# Stepwise variants of a minibinder against a SymE-like protein

The target was the toxin SymE-like domain-containing protein from Bacteroidota.

Target sequence: MSTKNTKNTEKKSENQSKDQLIEMRRLTVSAIYMNSEGYNKNDYASRIMLLGKWVRKCGFNEGDKLTISIYQNRIVVEKEDPNTLDTKLLARIQDESSRLLRKKIKAMVHPEVFEQLRFVNGQIKIK

Starting binder sequence: SDIKINIAKKAKTKKAKKVSKAVDKMVNDIVDNGEIKDLQDLLDLIIEVFDILEDNLTKKDFKNIQEETQKYISILIEEQIEKERNQ

Computed backbone of the complex, before any changes:
Amino acid sequence: MSTKNTKNTEKKSENQSKDQLIEMRRLTVSAIYMNSEGYNKNDYASRIMLLGKWVRKCGFNEGDKLTISIYQNRIVVEKEDPNTLDTKLLARIQDESSRLLRKKIKAMVHPEVFEQLRFVNGQIKIK
Amino acid sequence: SDIKINIAKKAKTKKAKKVSKAVDKMVNDIVDNGEIKDLQDLLDLIIEVFDILEDNLTKKDFKNIQEETQKYISILIEEQIEKERNQ
Repeated sequence: MSTKNTKNTEKKSENQSKDQLIEMRRLTVSAIYMNSEGYNKNDYASRIMLLGKWVRKCGFNEGDKLTISIYQNRIVVEKEDPNTLDTKLLARIQDESSRLLRKKIKAMVHPEVFEQLRFVNGQIKIK
Repeated sequence: SDIKINIAKKAKTKKAKKVSKAVDKMVNDIVDNGEIKDLQDLLDLIIEVFDILEDNLTKKDFKNIQEETQKYISILIEEQIEKERNQ
């Protein structure tokens, strides 16, 4: 009489394999002051600490490489997979990061200073 | 560093002078009392300086101080390059 039971089995299996929430946690952002000996409070950095067995439980192991995507009011942390074709993707991302950084710095400094800089892997090095 | 930046001396409006003075103080304080450990730290600071100036000044006011800002940033970068080459 009812055909709904067959569809429910497929729904439950699919939901568990894709989007299961494992755990929710509350965290508080902290500050790390660059000079704590009475210097102006403007010299600080914000810190978010992800610490505990739950990090490994959801799949992040020691030595894993991570990608961090930064949005307005949202940070996404994902594990890189070193065993796929991601080596070419990583190289392309690093090349793009270096290109954008180079373009930004070029507009900020004199040409003779700019020519002393090399942009590699999203970082700046001295030639 | 012997260099104390003074972008504000080229500012032509009261608002531009106020913003530029705040930037001058921030940079000079960080250089004098905070530690710029390497070139990457310095470049992060420089990017912040330009962001502050572009966000708070009109295009005309930014243009009036742009050459002086670029001059001071270039001096700071050259000093840091020299430090790292002598390490």

All structures were generated computationally, and all effects on binding were predicted from them rather than measured.

## 1. Gln70His

On this prediction, Gln70His would weaken binding. In binder helix 3, Gln70 lay against target Met108, Val109 and His110 and hydrogen-bonded to the Val109 backbone. The variant could not be placed reliably, but a shorter, stiffer histidine may have missed that bond. The starting design remained the parent, the best design so far.

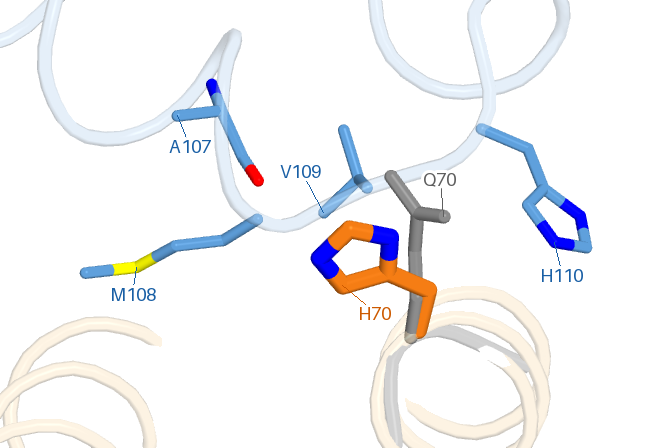
Gln70His overlaid on the parent pose near target Met108, Val109 and His110, with the old side chain gray, the new one orange and target residues blue. These views use one predicted model apiece and draw its polar contacts as dashes; the description keeps to bonds found in a majority of the models.

## 2. Ile81Glu and Arg85Leu

Together, Ile81Glu and Arg85Leu were predicted to be unfavorable for binding. Both original helix 3 residues contacted target Ile126, and Ile81 also met target Gln116. The variant's placement was uncertain. A charge beside the nonpolar Ile126 may have been costly, although neither swap was tested alone. Both were dropped.

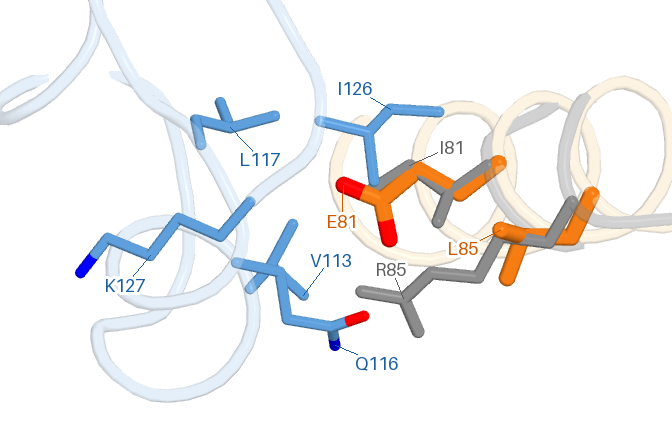
Ile81Glu and Arg85Leu overlaid on the parent pose near target Gln116 and Ile126.

## 3. Ile47Tyr and Arg85Lys

With Ile47Tyr and Arg85Lys in place, modelled binding was weaker than for the parent, which was retained. Ile47, in helix 2, had rested against target Lys104 and Ile105, and Arg85 against target Ile126. No dependable complex emerged, so crowding by the larger tyrosine was only one possible cause.

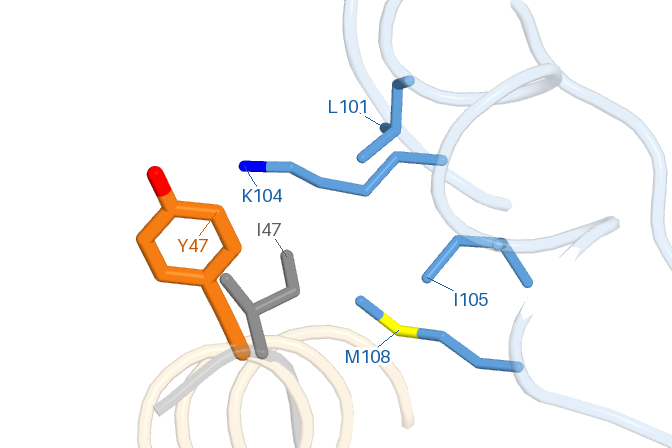
Ile47Tyr overlaid on the parent pose near target Leu101, Lys104 and Ile105.

## 4. Lys71Leu

Lys71Leu left predicted binding about equally good and was not kept. Both side chains reached target His110 from helix 3, suggesting that this contact did not need a positive charge.

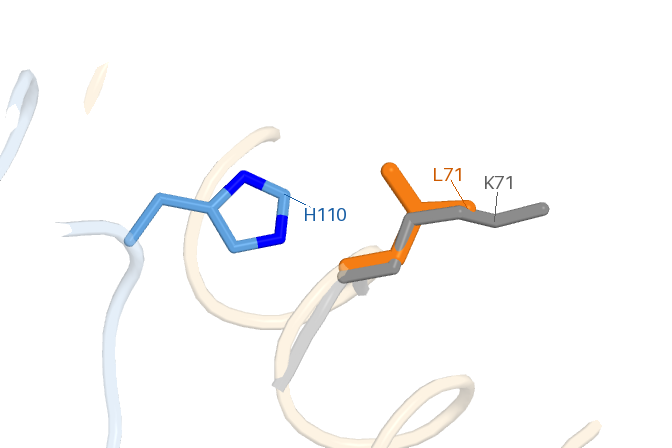
Lys71Leu beside target His110, with the parent overlaid on the new pose.

## 5. Leu39Gln

Against the parent, Leu39Gln was computed to be roughly equivalent. This helix 2 position moved from target Ile124 to Ile126 as the binder shifted. Binder Ile46 gained target Ile105, binder Ile47 traded target Lys104 for Leu101, and binder Phe50 picked up Lys104. The gains and losses may have balanced, and the parent stayed.

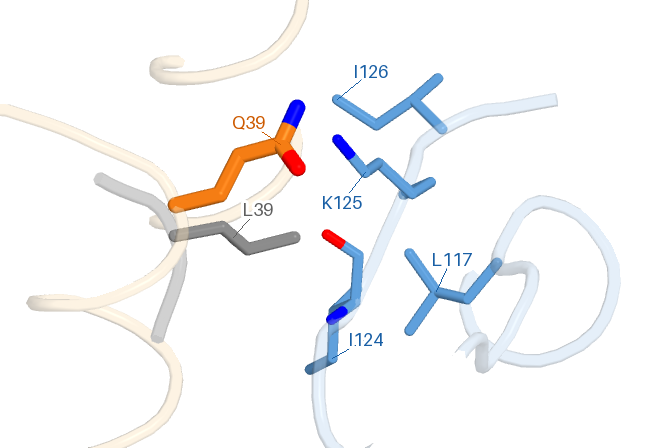
Leu39Gln near target Ile124, Lys125 and Ile126.

## 6. Ser74Thr

The prediction was that Ser74Thr would make binding weaker, and it was discarded. Ser74, in helix 3, sat against target His110 and Val113 and hydrogen-bonded to the His110 backbone. Threonine retained a hydroxyl, yet gave no well-defined complex. Its extra methyl group may not have fitted so near the target backbone.

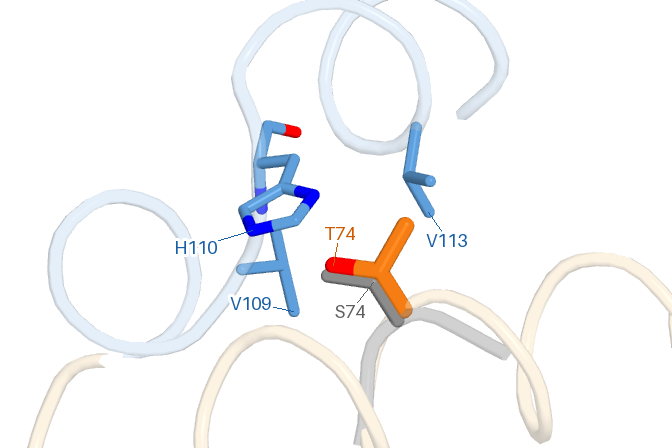
Ser74Thr overlaid on the parent pose near target His110 and Val113.

## 7. Glu78Arg

Glu78Arg was neutral for predicted binding. Arginine preserved this helix 3 position's contact with target Val113 and added a salt bridge to target Glu112. Surface ion pairs often barely repay the cost of shedding water, which might explain the lack of benefit. Glu78 was retained.

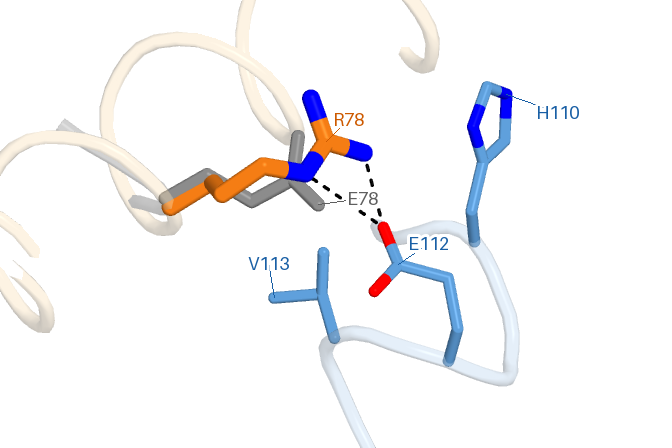
Glu78Arg near target Glu112 and Val113, with the parent overlaid on the new pose.

## 8. Ile73Met and Arg85Trp

With Ile73Met and Arg85Trp in helix 3, expected binding was about the same as for the parent. Methionine, like isoleucine, only grazed target Met108 and Val109. Trp85 found no lasting partner, and both it and binder Glu84 lost touch with target Ile126. The end of this helix may therefore have contributed little. Neither swap was kept.

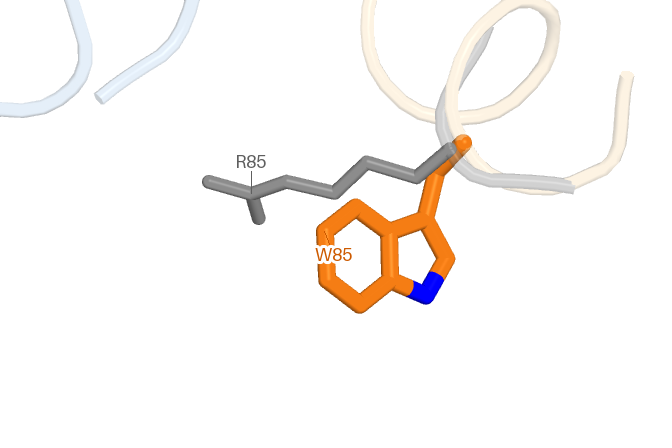
Arg85Trp with the parent overlaid on the new pose and no target residue near enough to draw.

## 9. Ile73Phe

Ile73Phe made the design a far stronger predicted binder and gave a new parent. Phe73 still only brushed target Met108 and Val109, so its direct contacts did not explain the gain. The binder did shift: its Ile46 gained target Ile105, its Leu39 moved from target Ile124 to Ile126, its Ile47 moved from target Lys104 to Leu101, and its Glu84 left target Ile126. The aromatic ring may have helped seat helices 2 and 3 more favorably.

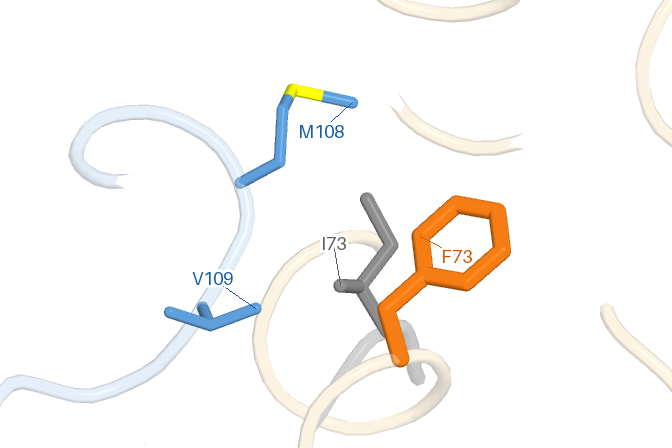
Ile73Phe near target Met108 and Val109, with the previous parent overlaid on the new pose.

## 10. Ser74Leu

Compared with the new parent, Ser74Leu was predicted to bind far more weakly and was rejected. Its binding geometry was unresolved, but a leucine side chain could not supply serine's hydrogen bond to the target His110 backbone. Together with the threonine result, this suggested a need for both small size and a hydroxyl.

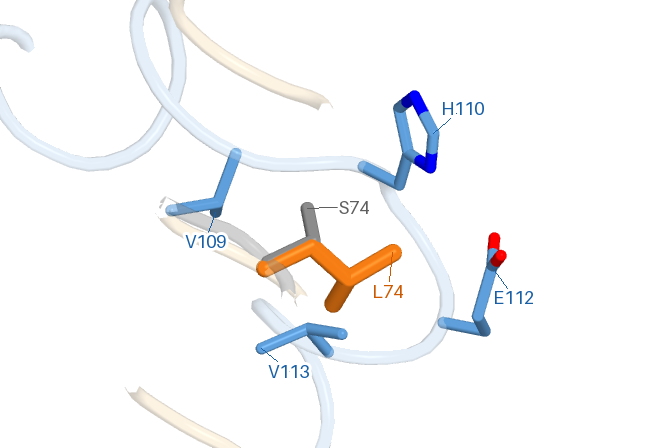
Ser74Leu overlaid on the parent pose near target Val109, His110 and Val113.

## 11. Ile46Phe and Asn56Thr

By this calculation, Ile46Phe and Asn56Thr would make little difference to binding, and neither was adopted. In helix 2, Ile46 had pressed against target Ile105 and Met108, whereas Phe46 only skimmed Met108. Thr56 lost a marginal contact with target Asn40.

The binder shifted, perhaps with offsetting effects. Its Ile47 exchanged target Leu101 for Lys104 and Met108, and its Glu78 gained a hydrogen bond to target Gln116. Meanwhile, its Phe50 left target Lys104 and its Gln66 lost a hydrogen bond to the target Ala107 backbone.

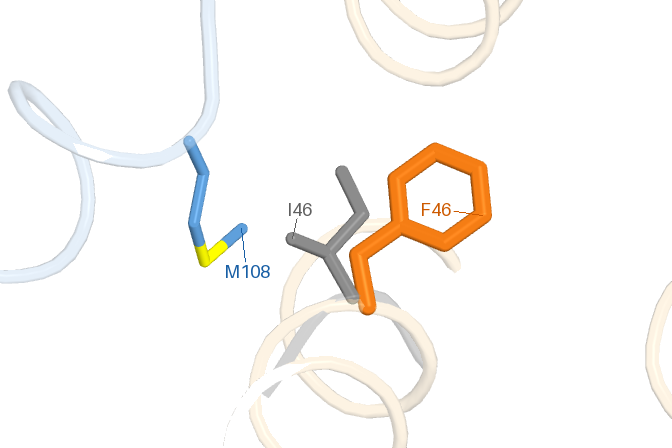
Ile46Phe near target Met108, with the parent overlaid on the new pose.

## 12. Lys71Tyr

Lys71Tyr was computed to be neutral for binding, leaving the parent unchanged. Although the binder moved, tyrosine made only glancing contact with target His110, as lysine had. As in step 4, position 71 appeared tolerant and peripheral.

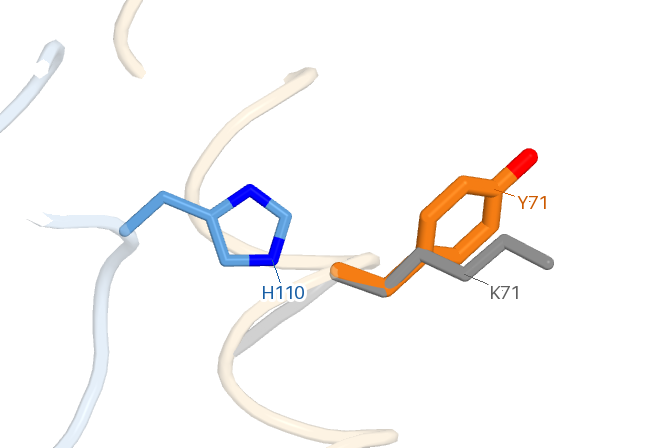
Lys71Tyr beside target His110, with the parent overlaid on the new pose.

## 13. Met26Gln and Phe50Tyr

With Met26Gln and Phe50Tyr in place, predicted binding was stronger than for the parent, and both were carried forward. Position 26, in helix 1, had no persistent target contact before or after. In helix 2, Tyr50 lay against target Lys104, Ala107 and Met108, just as phenylalanine had. A more polar ring may have suited the nearby lysine, but the binder also shifted, and the contacts did not reveal which swap mattered.

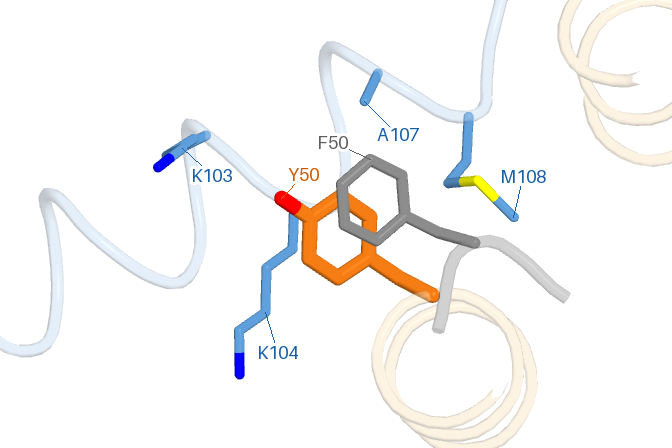
Phe50Tyr near target Lys104, Ala107 and Met108.

## 14. Val49Phe and Gln66Pro

Val49Phe and Gln66Pro left the design a far weaker binder in the model and were dropped. In helix 2, Phe49 lost valine's contact with target Met108. In helix 3, Pro66 lost glutamine's hydrogen bond to the target Ala107 backbone. Binder Phe62 also left Met108, although binder Ile77 gained target Val109. Lost packing, the missing bond and proline's tendency to disrupt helices could each have contributed.

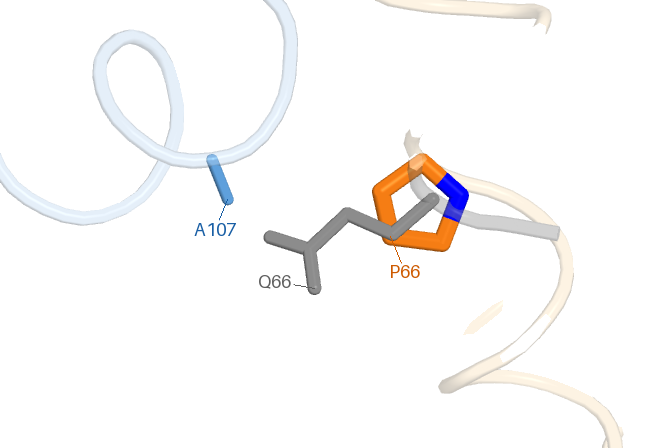
Gln66Pro beside target Ala107.

## 15. Gln70Asp and Ser74His

Relative to the parent, the variant with Gln70Asp and Ser74His had far weaker computed binding and was set aside. Binder Gln70 and Ser74 had hydrogen-bonded to the backbone of target Ala107 and His110, respectively. No trustworthy arrangement was obtained. Aspartate may have been too short and histidine too bulky, consistent with the earlier swaps at these positions.

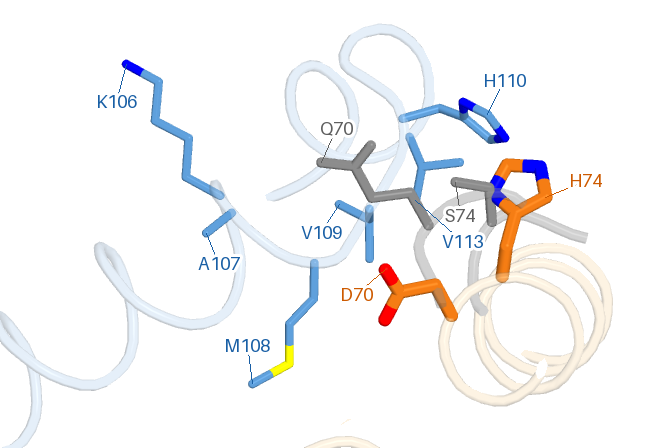
Gln70Asp and Ser74His near target Ala107, Met108, Val109, His110 and Val113.

## 16. Leu43Ala

On this prediction, Leu43Ala would strengthen binding, and the variant became the parent. Leu43, in helix 2, had contacted target Ile105 and Ile124, while alanine kept only Ile124. As the binder moved, its Gln40 gained a hydrogen bond to the Ile124 backbone, its Leu39 switched from target Ile126 to Ile124 and Lys125, and its Ile47 left target Ile105. Removing bulk plausibly let helix 2 approach this target strand more closely.

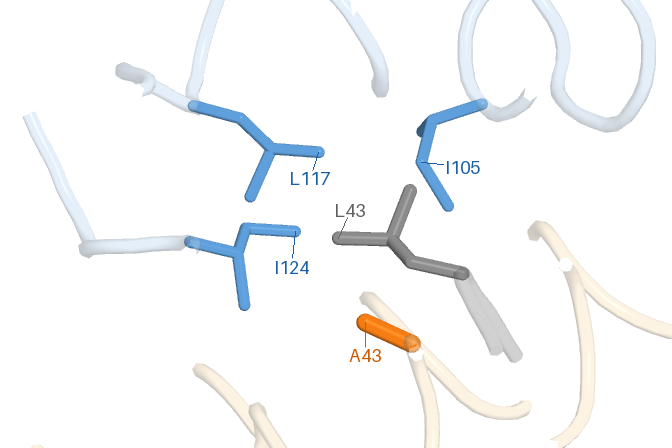
Leu43Ala near target Ile105, Leu117 and Ile124.

## 17. Ile47Val and Tyr50His

Ile47Val and Tyr50His were jointly favorable for predicted binding, and both were kept. Val47 retained target Lys104 but lost Leu101, while His50 retained target Lys104 and Met108 but lost Ala107. These reduced contacts did not explain the gain. The binder shifted again, so smaller side chains may have let helix 2 settle better against the target helix.

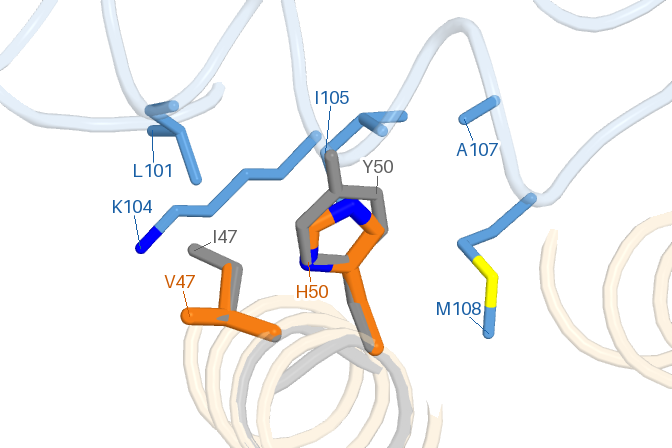
Ile47Val and Tyr50His near target Leu101, Lys104, Ala107 and Met108, with the previous parent overlaid on the new pose.

## Final design and target preferences

Step 17 gave the best design of the series, predicted to bind far more strongly than the start. It carried Met26Gln, Leu43Ala, Ile47Val, Phe50His (by way of tyrosine) and Ile73Phe, and its interface was modelled with confidence.

Final binder sequence: SDIKINIAKKAKTKKAKKVSKAVDKQVNDIVDNGEIKDLQDLADLIVEVHDILEDNLTKKDFKNIQEETQKYFSILIEEQIEKERNQ

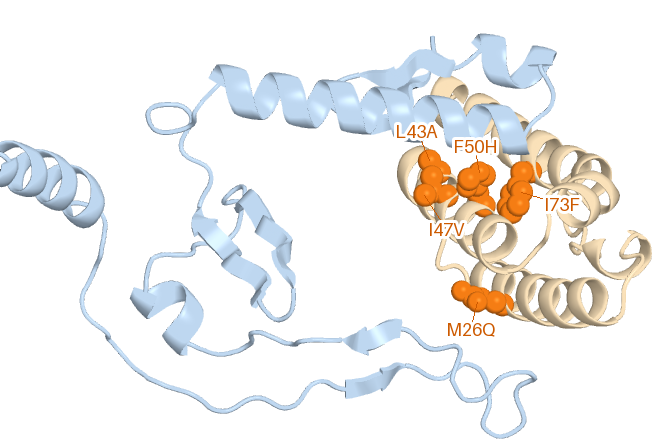
The final complex, with the target pale blue, the binder pale orange and side chains that differ from the start as orange spheres.

The predictions favored a binder that combined hydrogen bonds to the target backbone with mostly nonpolar packing. In the final design, binder Gln66 and Gln70 bonded to target Ala107, Ser74 to target His110, and Gln40 to target Ile124. Binder Ile46, Val49, His50, Thr69 and Phe73 gathered around target Met108, while Ile77 and Ile81 covered target Val113, Gln116, Leu117 and Ile126.

On the binder, the preferred side chains were phenylalanine at 73, glutamine at 70, serine at 74 and alanine at 43, with the smaller valine and histidine favored as a pair at 47 and 50. Swaps at 71 and an added salt bridge at 78 offered no clear benefit. The predictions argued against replacing Gln70 or enlarging Ser74 and, from paired swaps only, against large aromatics at 47 or 49, proline at 66 and a negative charge at 81.